Designing a small binder for the chaperone NapD

The surface this binder covers is mostly beta strand, with a neighbouring loop and helix. Nonpolar side chains lie across it, with charged ones among and around them. It belongs to the chaperone NapD from a Candidatus Competibacteraceae bacterium, and the binder is a helical protein of 71 residues.

Target sequence: MSQNVHIASLVVLTQPDSWRTIHDAILALPGATVPASDPVGKLVVVLETETESDILSMTTQITAMKGVLTANLVYHQIEDAATLEEEL

Starting binder sequence: MSNMSRPERILVRYPIAFAEGMKEFMKDFSPEEKKRKLGKYKEMLKEMIKEASSDKARKRYERALKILNEL

The two are predicted to dock like this:
Amino acid sequence: MSQNVHIASLVVLTQPDSWRTIHDAILALPGATVPASDPVGKLVVVLETETESDILSMTTQITAMKGVLTANLVYHQIEDAATLEEEL
Amino acid sequence: MSNMSRPERILVRYPIAFAEGMKEFMKDFSPEEKKRKLGKYKEMLKEMIKEASSDKARKRYERALKILNEL
């Protein structure tokens, strides 16, 4: 197993006063994007990583951020990068 | 136009992951807020379905659109 891409979607809940800081900290993580956020303290995070272990590590890092209440995985997908590139 | 924001890039590249995240994200929004927030993405998915280069890509966009339509 050498050339997989792991894609995970997380919903992150934060204290509302912290959501902007947390948004920016998440974007600094390699392979992380935040396609949706709301000032109520709710963010969607998509992680694109080489391994499932990286998803777990990054989820732990996000959960440890000050003001993060929860970070829950809601979707996980594995793609073979070579097969994806060759798809019609 | 052709400049894609980060949410649009994720929608194009990982439509199901985008839609599943939005499903949980949108649970507490009113129907009016859901309509306003999702309209552009549904429109993009319809265009991607129409222009999909493969059955695999088209089915992924169709699944994502179905998820968003059920919100």
């Amino acid at each position: 197993m050498s050339q997989n891409v792991h894609i995970a979607s997380l919903v992150v809940l934060t204290q509302p006063d912290s959501w902007r800081t947390i948004h920016d900290a998440i974007l600094a993580l390699p392979g992380a994007t935040v396609p949706a956020s709301d000032p109520v303290g709710k963010l969607v995070v998509v992680l694109e990583t080489e391994t499932e272990s990286d998803i777990l590590s990054m989820t732990t890092q996000i959960t440890a951020m000050k003001g993060v209440l929860t970070a829950n995985l809601v979707y996980h997908q594995i793609e073979d990068a070579a097969t994806l590139e060759e798809e019609l | 136009m052709s400049n894609m924001s980060r949410p649009e890039r994720i929608l194009v590249r990982y439509p199901i992951a985008f839609a599943e995240g939005m499903k949980e994200f949108m649970k507490d929004f009113s129907p009016e807020e859901k309509k306003r927030k999702l309209g552009k993405y549904k429109e993009m998915l319809k265009e991607m379905i129409k222009e999909a280069s493969s059955d695999k890509a088209r089915k992924r966009y169709e699944r994502a659109l179905k998820i968003l339509n059920e919100l």

Every structure and verdict here comes from computation, and nothing has been measured. Mutations are always in the binder, and each design is compared with the baseline, the best design up to that point.

Problem. We change G to A at position 21, in helix 2, where glycine only grazes target S9, V11, V44 and V74. Would the model have this design bind better or worse than the baseline?

Solution. Neither; predicted binding is about the same. The new methyl rests on target V44. Binder K37 gains a salt bridge to target D38, while binder D28 loses one to target K42. We keep the baseline.

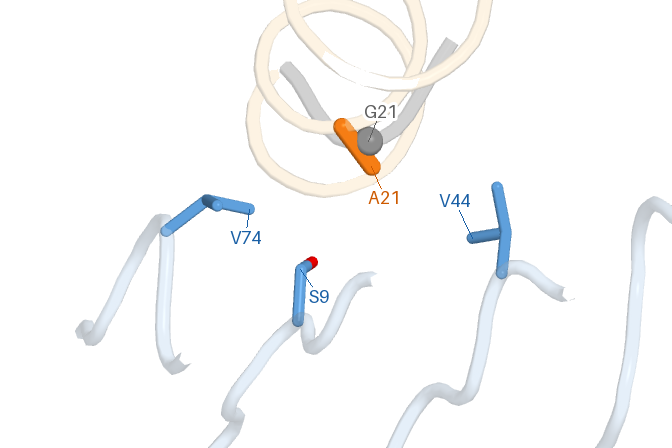
G to A at position 21 near target S9, V44 and V74, with the old side chain gray, the new one orange and target residues blue. Here and below, any dashes link polar atoms that lie close in one sampled model; the text goes by what most predictions agree on, which may be fewer bonds.

Problem. Take S to M at position 53, a loop residue with no lasting target contact. Is this a stronger predicted binder?

Solution. No, an equivalent one in the model. Methionine is longer and greasier, but it finds no steady partner either.

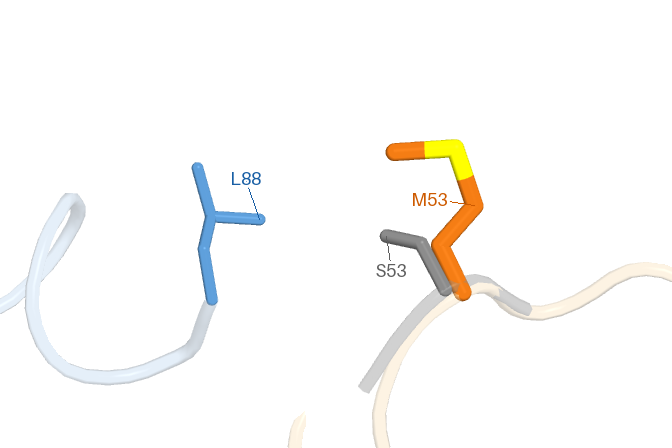
S to M at position 53, with target L88.

Problem. We make E to Y at position 20, which lies against target Y75, and K to R at position 37, in helix 3, which brushes target D38. Say whether the pair raises predicted binding.

Solution. It does, and this becomes the baseline. Y20 still lies against target Y75. R37 forms a salt bridge with target D38 and a hydrogen bond to the backbone of target S37. Binder F25 also reaches target L43, though binder D28 loses its salt bridge. Arginine's broad charged tip suits such double duty, but we cannot divide the credit between the mutations.

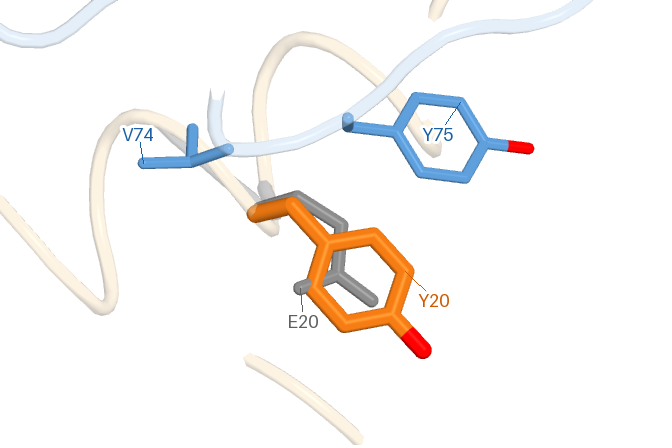
E to Y at position 20, with target V74 and Y75.

Problem. Consider Y to N at position 14 with G to T at position 21. The loop tyrosine covers target I7, E48 and L84 and hydrogen-bonds to E48; the glycine scarcely meets the strands. True or false: these strengthen predicted binding.

Solution. False; it gets far weaker in the model. N14 keeps the hydrogen bond but loses the packing. T21 touches target V44 and hydrogen-bonds to target S9, yet binder A17 loses its backbone bond to S9, and binder F25 leaves target D38 and L43. Lost cover at 14, crowding at 21, or both could be responsible.

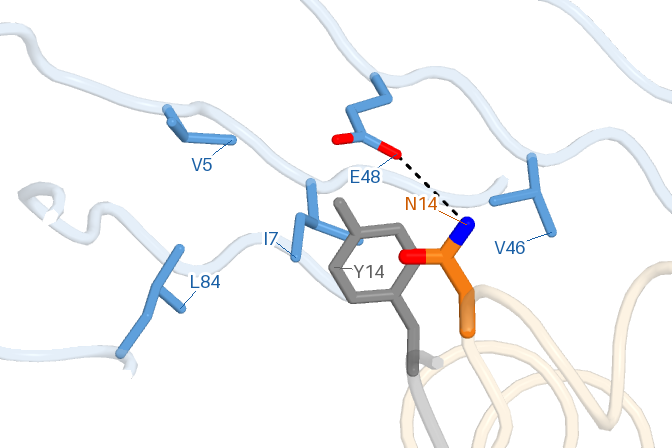
Y to N at position 14, with target V5, I7, V46, E48 and L84.

Problem. Does E to V at position 24, where helix 2 rests on target V11 and V74, represent a predicted improvement?

Solution. No; computed binding is neither better nor worse. Valine touches the same residues, so glutamate's carbon stem may already supply what this patch needs.

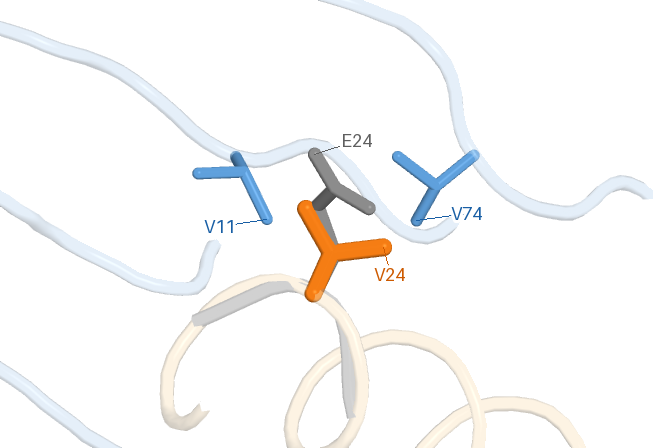
E to V at position 24, with target V11 and V74.

Problem. Now take P to E at position 7, in helix 1 against target P35, and Y to K at position 20, against target Y75. Do they make a weaker predicted binder?

Solution. No, predicted binding is essentially unchanged. Both new residues keep the old partners, and binder D28 regains its salt bridge to target K42. Position 20 apparently can do without a ring.

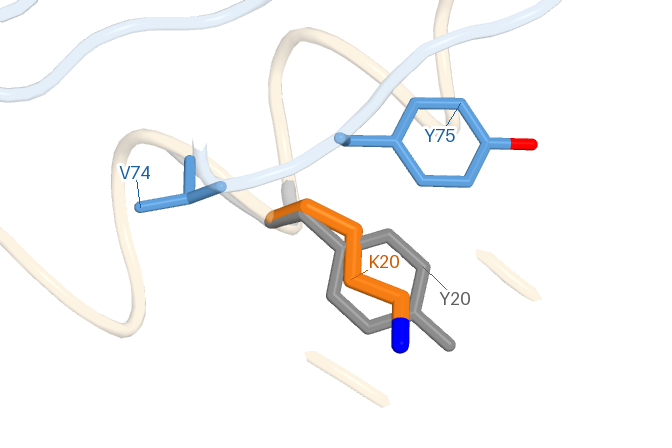
Y to K at position 20, with target V74 and Y75.

Problem. Helix 2 also leans on target A36 through a methionine. With M to L at position 22, should we expect better or worse binding?

Solution. Neither; the prediction is about the same. Leucine only skims target A36 and V44, while binder I10 picks up target P35 and binder F18 picks up V44. These small shifts may offset each other.

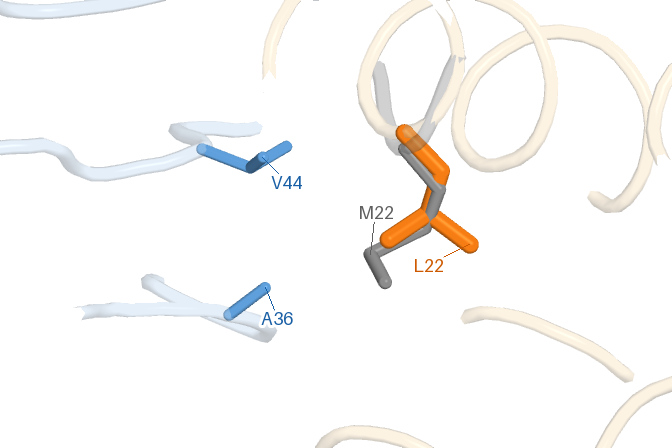
M to L at position 22, with target A36 and V44.

Problem. We make F to K at position 25 and Y to H at position 41. The phenylalanine, in helix 2, sits among target A36, S37, D38, K42, L43 and V44, with a backbone hydrogen bond to K42. The tyrosine, in helix 3, grazes target P35. Is the predicted binder stronger?

Solution. No, it is predicted to be weaker. K25 keeps the backbone bond but loses target D38 and L43, H41 has no steady contact, and binder R37 loses its bond to target S37. A thin charged chain probably replaces the ring poorly, although the second mutation may contribute.

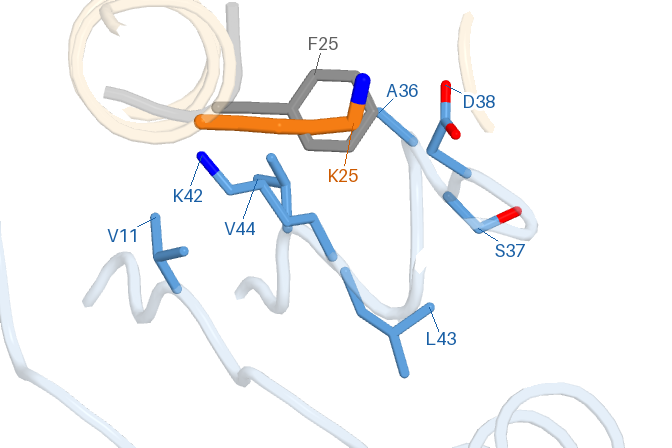
F to K at position 25, with target A36, S37, D38, K42, L43 and V44.

Problem. Take F to R at position 25 alone, replacing that same ring between target D38 and V44. Say whether this raises predicted binding.

Solution. It doesn't; it lowers it greatly in the model. Arginine forms a salt bridge with target D38 and still touches A36 and V44, but the backbone bond to target K42 is gone. Binder M22 and F29 lose their packing, and binder R37 its bond to target S37. A charge pair seems poor payment for a well-seated ring.

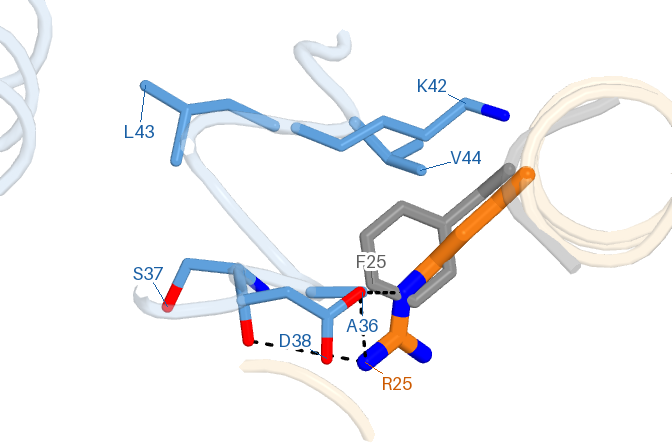
F to R at position 25, with target A36, S37, D38, K42, L43 and V44.

Problem. Consider I to Y at position 10, where helix 1 meets target T33 and V46, together with F to W at position 25, the ring on target A36 to D38 and K42 to V44. True or false: these strengthen predicted binding.

Solution. False; predicted binding is far weaker. The model cannot place the binder reliably, so we have no new contacts to read. Either larger side chain might overfill its site.

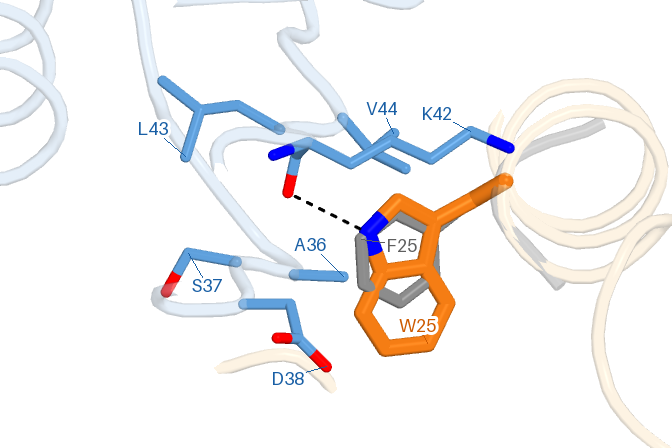
F to W at position 25, with target A36, S37, D38, K42, L43 and V44.

Problem. In helix 4, a lysine lies against target E87. Is K to N at position 56 a predicted improvement?

Solution. No; computed binding is neither better nor worse. The shorter asparagine hardly reaches E87, but binder R60 now rests against it, perhaps making up the difference.

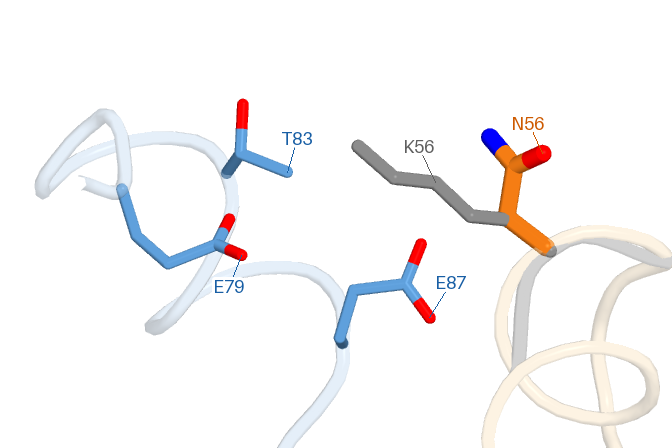
K to N at position 56, with target E79, T83 and E87.

Problem. In the loop after helix 2, we make D to Q at position 28 and F to G at position 29. The aspartate is just within reach of target K42, and the ring lies on target D38. Is the binder predicted to be weaker?

Solution. Yes, weaker in the model. Neither new residue holds a target contact. Glycine removes the ring and may loosen the loop, a plausible cause, though neither mutation is tested alone.

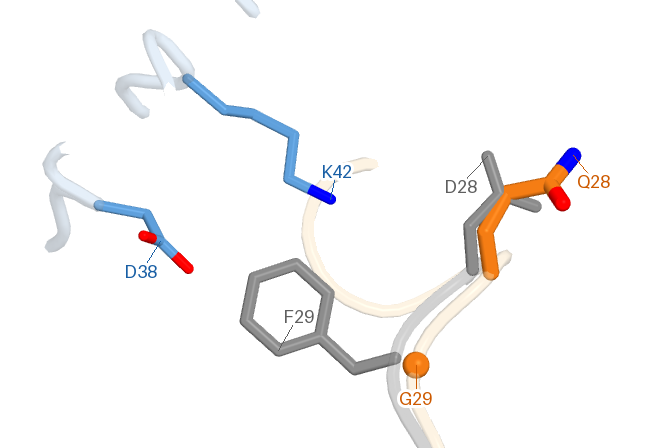
D to Q at position 28 and F to G at position 29, with target D38 and K42.

Problem. We pair Y to R at position 14 with R to E at position 60. The tyrosine covers target I7, E48 and L84; the arginine, in helix 4, forms salt bridges with target E79 and E87. Would predicted binding be better or worse?

Solution. Neither; it is about the same. R14 keeps target I7 and forms salt bridges with target E48 and E79, while E60 puts a like charge near E79. A gain may cancel a loss, or both positions may simply be tolerant.

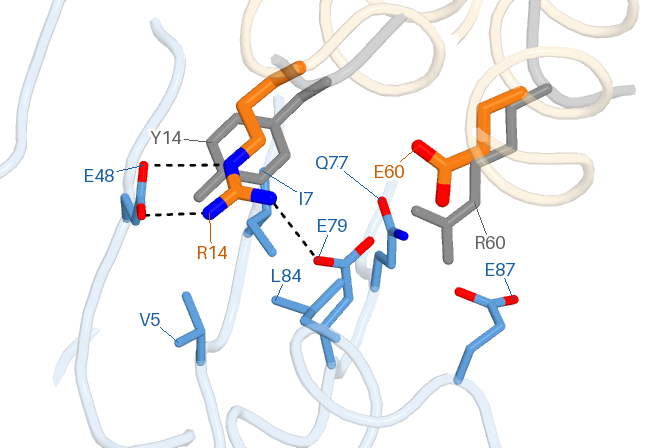
Y to R at position 14 and R to E at position 60, with target I7, E48, E79, L84 and E87.

Problem. Take M to S at position 1, the binder's amino terminus, which has no steady target contact. Is this a stronger predicted binder?

Solution. Yes, stronger in the model, and it becomes the baseline. Serine makes no steady contact either, so the contacts do not explain the gain.

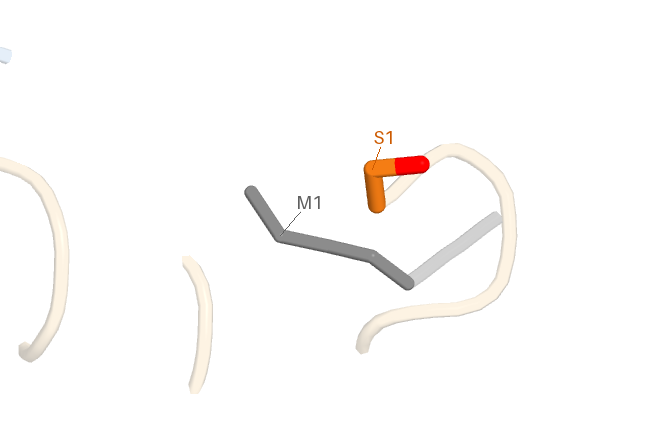
M to S at position 1, with no target residue near enough to show.

Problem. In helix 2 we combine I to V at position 16, against target Y75, with G to A at position 21, in faint contact with target S9, V11, V44 and V74. Say whether this raises predicted binding.

Solution. It doesn't; the prediction falls sharply. Both new residues keep the old contacts, but binder F25 loses target L43. This design alone cannot tell us which mutation matters.

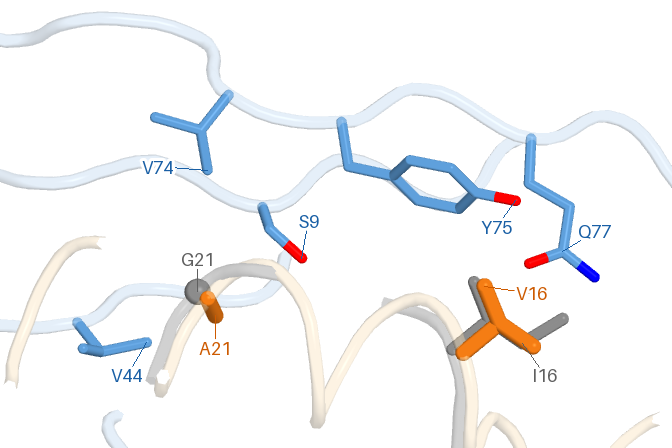
I to V at position 16 and G to A at position 21, with target S9, V44, V74, Y75 and Q77.

Problem. True or false: R to K at position 9, a helix 1 residue with no lasting target contact, strengthens predicted binding.

Solution. False; it is essentially unchanged in the model. Lysine keeps the charge and likewise stays clear of the target.

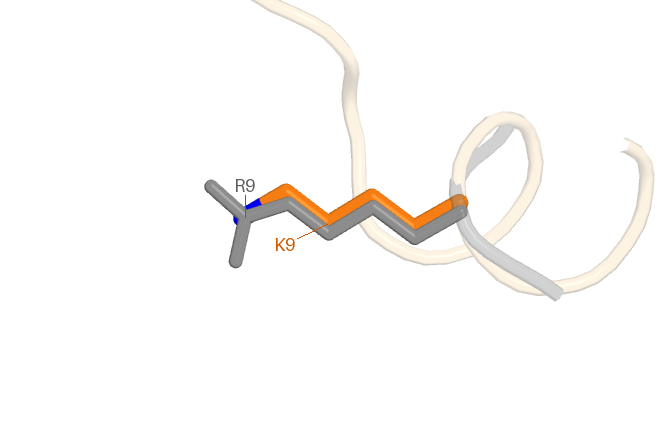
R to K at position 9, with no target residue close by.

Problem. Does I to V at position 16 on its own, trimming the side chain that meets target Y75, improve the prediction?

Solution. No; computed binding is neither better nor worse. Valine still reaches Y75, so the extra carbon seems dispensable. That turns suspicion for the paired design's drop toward alanine at 21.

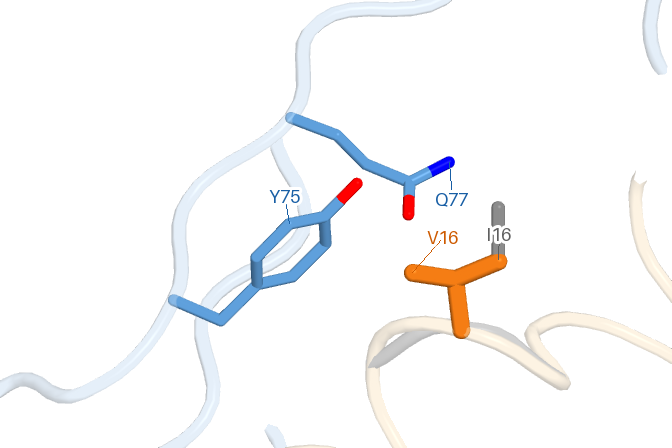
I to V at position 16, with target Y75 and Q77.

Problem. R to E at position 63 reverses a charge in helix 4, at a site without steady target contact. Does it make a weaker predicted binder?

Solution. No, predicted binding holds level. Glutamate has no steady partner either, so the charge here probably matters little.

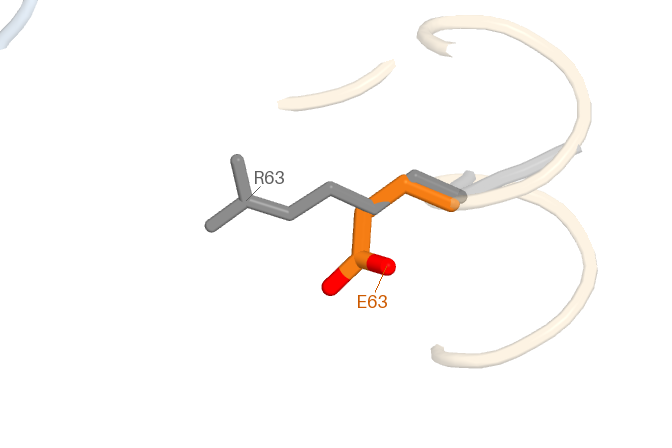
R to E at position 63, with no target residue in range.

Problem. We return to G to A at position 21, alone on the present baseline, where glycine just skims target S9, V11, V44 and V74. Would predicted binding be better or worse?

Solution. Far worse in the model. Alanine skims the same residues, and binder F25 again loses target L43. The mutation was neutral in the starting design, where that contact was absent. Perhaps the baseline now sits so that even a methyl disturbs it, though the contacts only partly explain so large a drop.

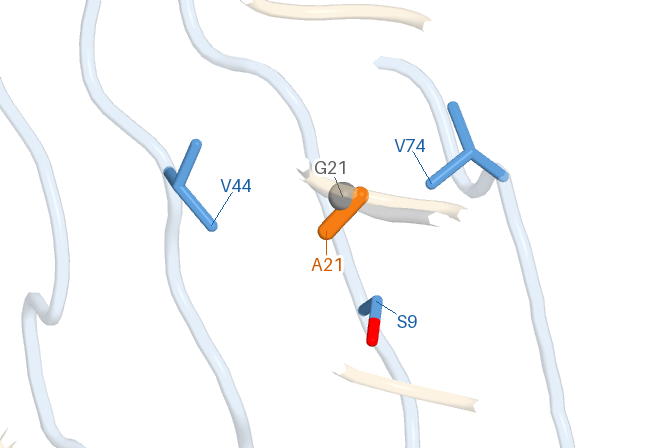
G to A at position 21, with target S9, V44 and V74.

The best design carries M to S at position 1, E to Y at position 20 and K to R at position 37. It is predicted to bind far better than the start, with a confidently modelled interface.

Final binder sequence: SSNMSRPERILVRYPIAFAYGMKEFMKDFSPEEKKRRLGKYKEMLKEMIKEASSDKARKRYERALKILNEL

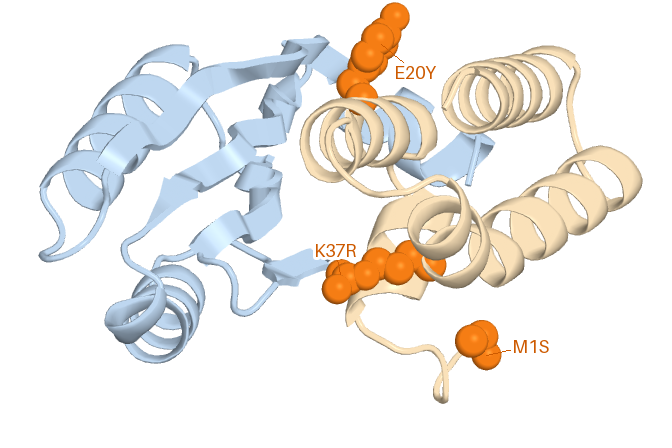
The final complex, with the target pale blue, the binder pale orange and the side chains that differ from the start as orange spheres.

What does this target want? The predictions favor helix 2 lying close along the strands, with glycine at binder position 21 and phenylalanine at 25, seated among target A36 to D38 and K42 to V44. Around target D38, they favor keeping binder F29 and R37, although each was changed only as part of a pair. At binder position 14, they accept a long side chain that reaches both target I7 and E48, either tyrosine or, alongside glutamate at 60, arginine. The best design also keeps binder I10 on target T33 and V46, and the backbone bond from binder A17 to target S9.

The model is more permissive at binder positions 7, 16, 20, 22, 24 and 56, and indifferent to the changes tried at 9, 53 and 63. It prefers serine at position 1 for no visible reason. It argues against adding a side chain at 21, putting a positive charge at 25, enlarging 10 and 25 together, or stripping the contacts from the loop at 28 and 29.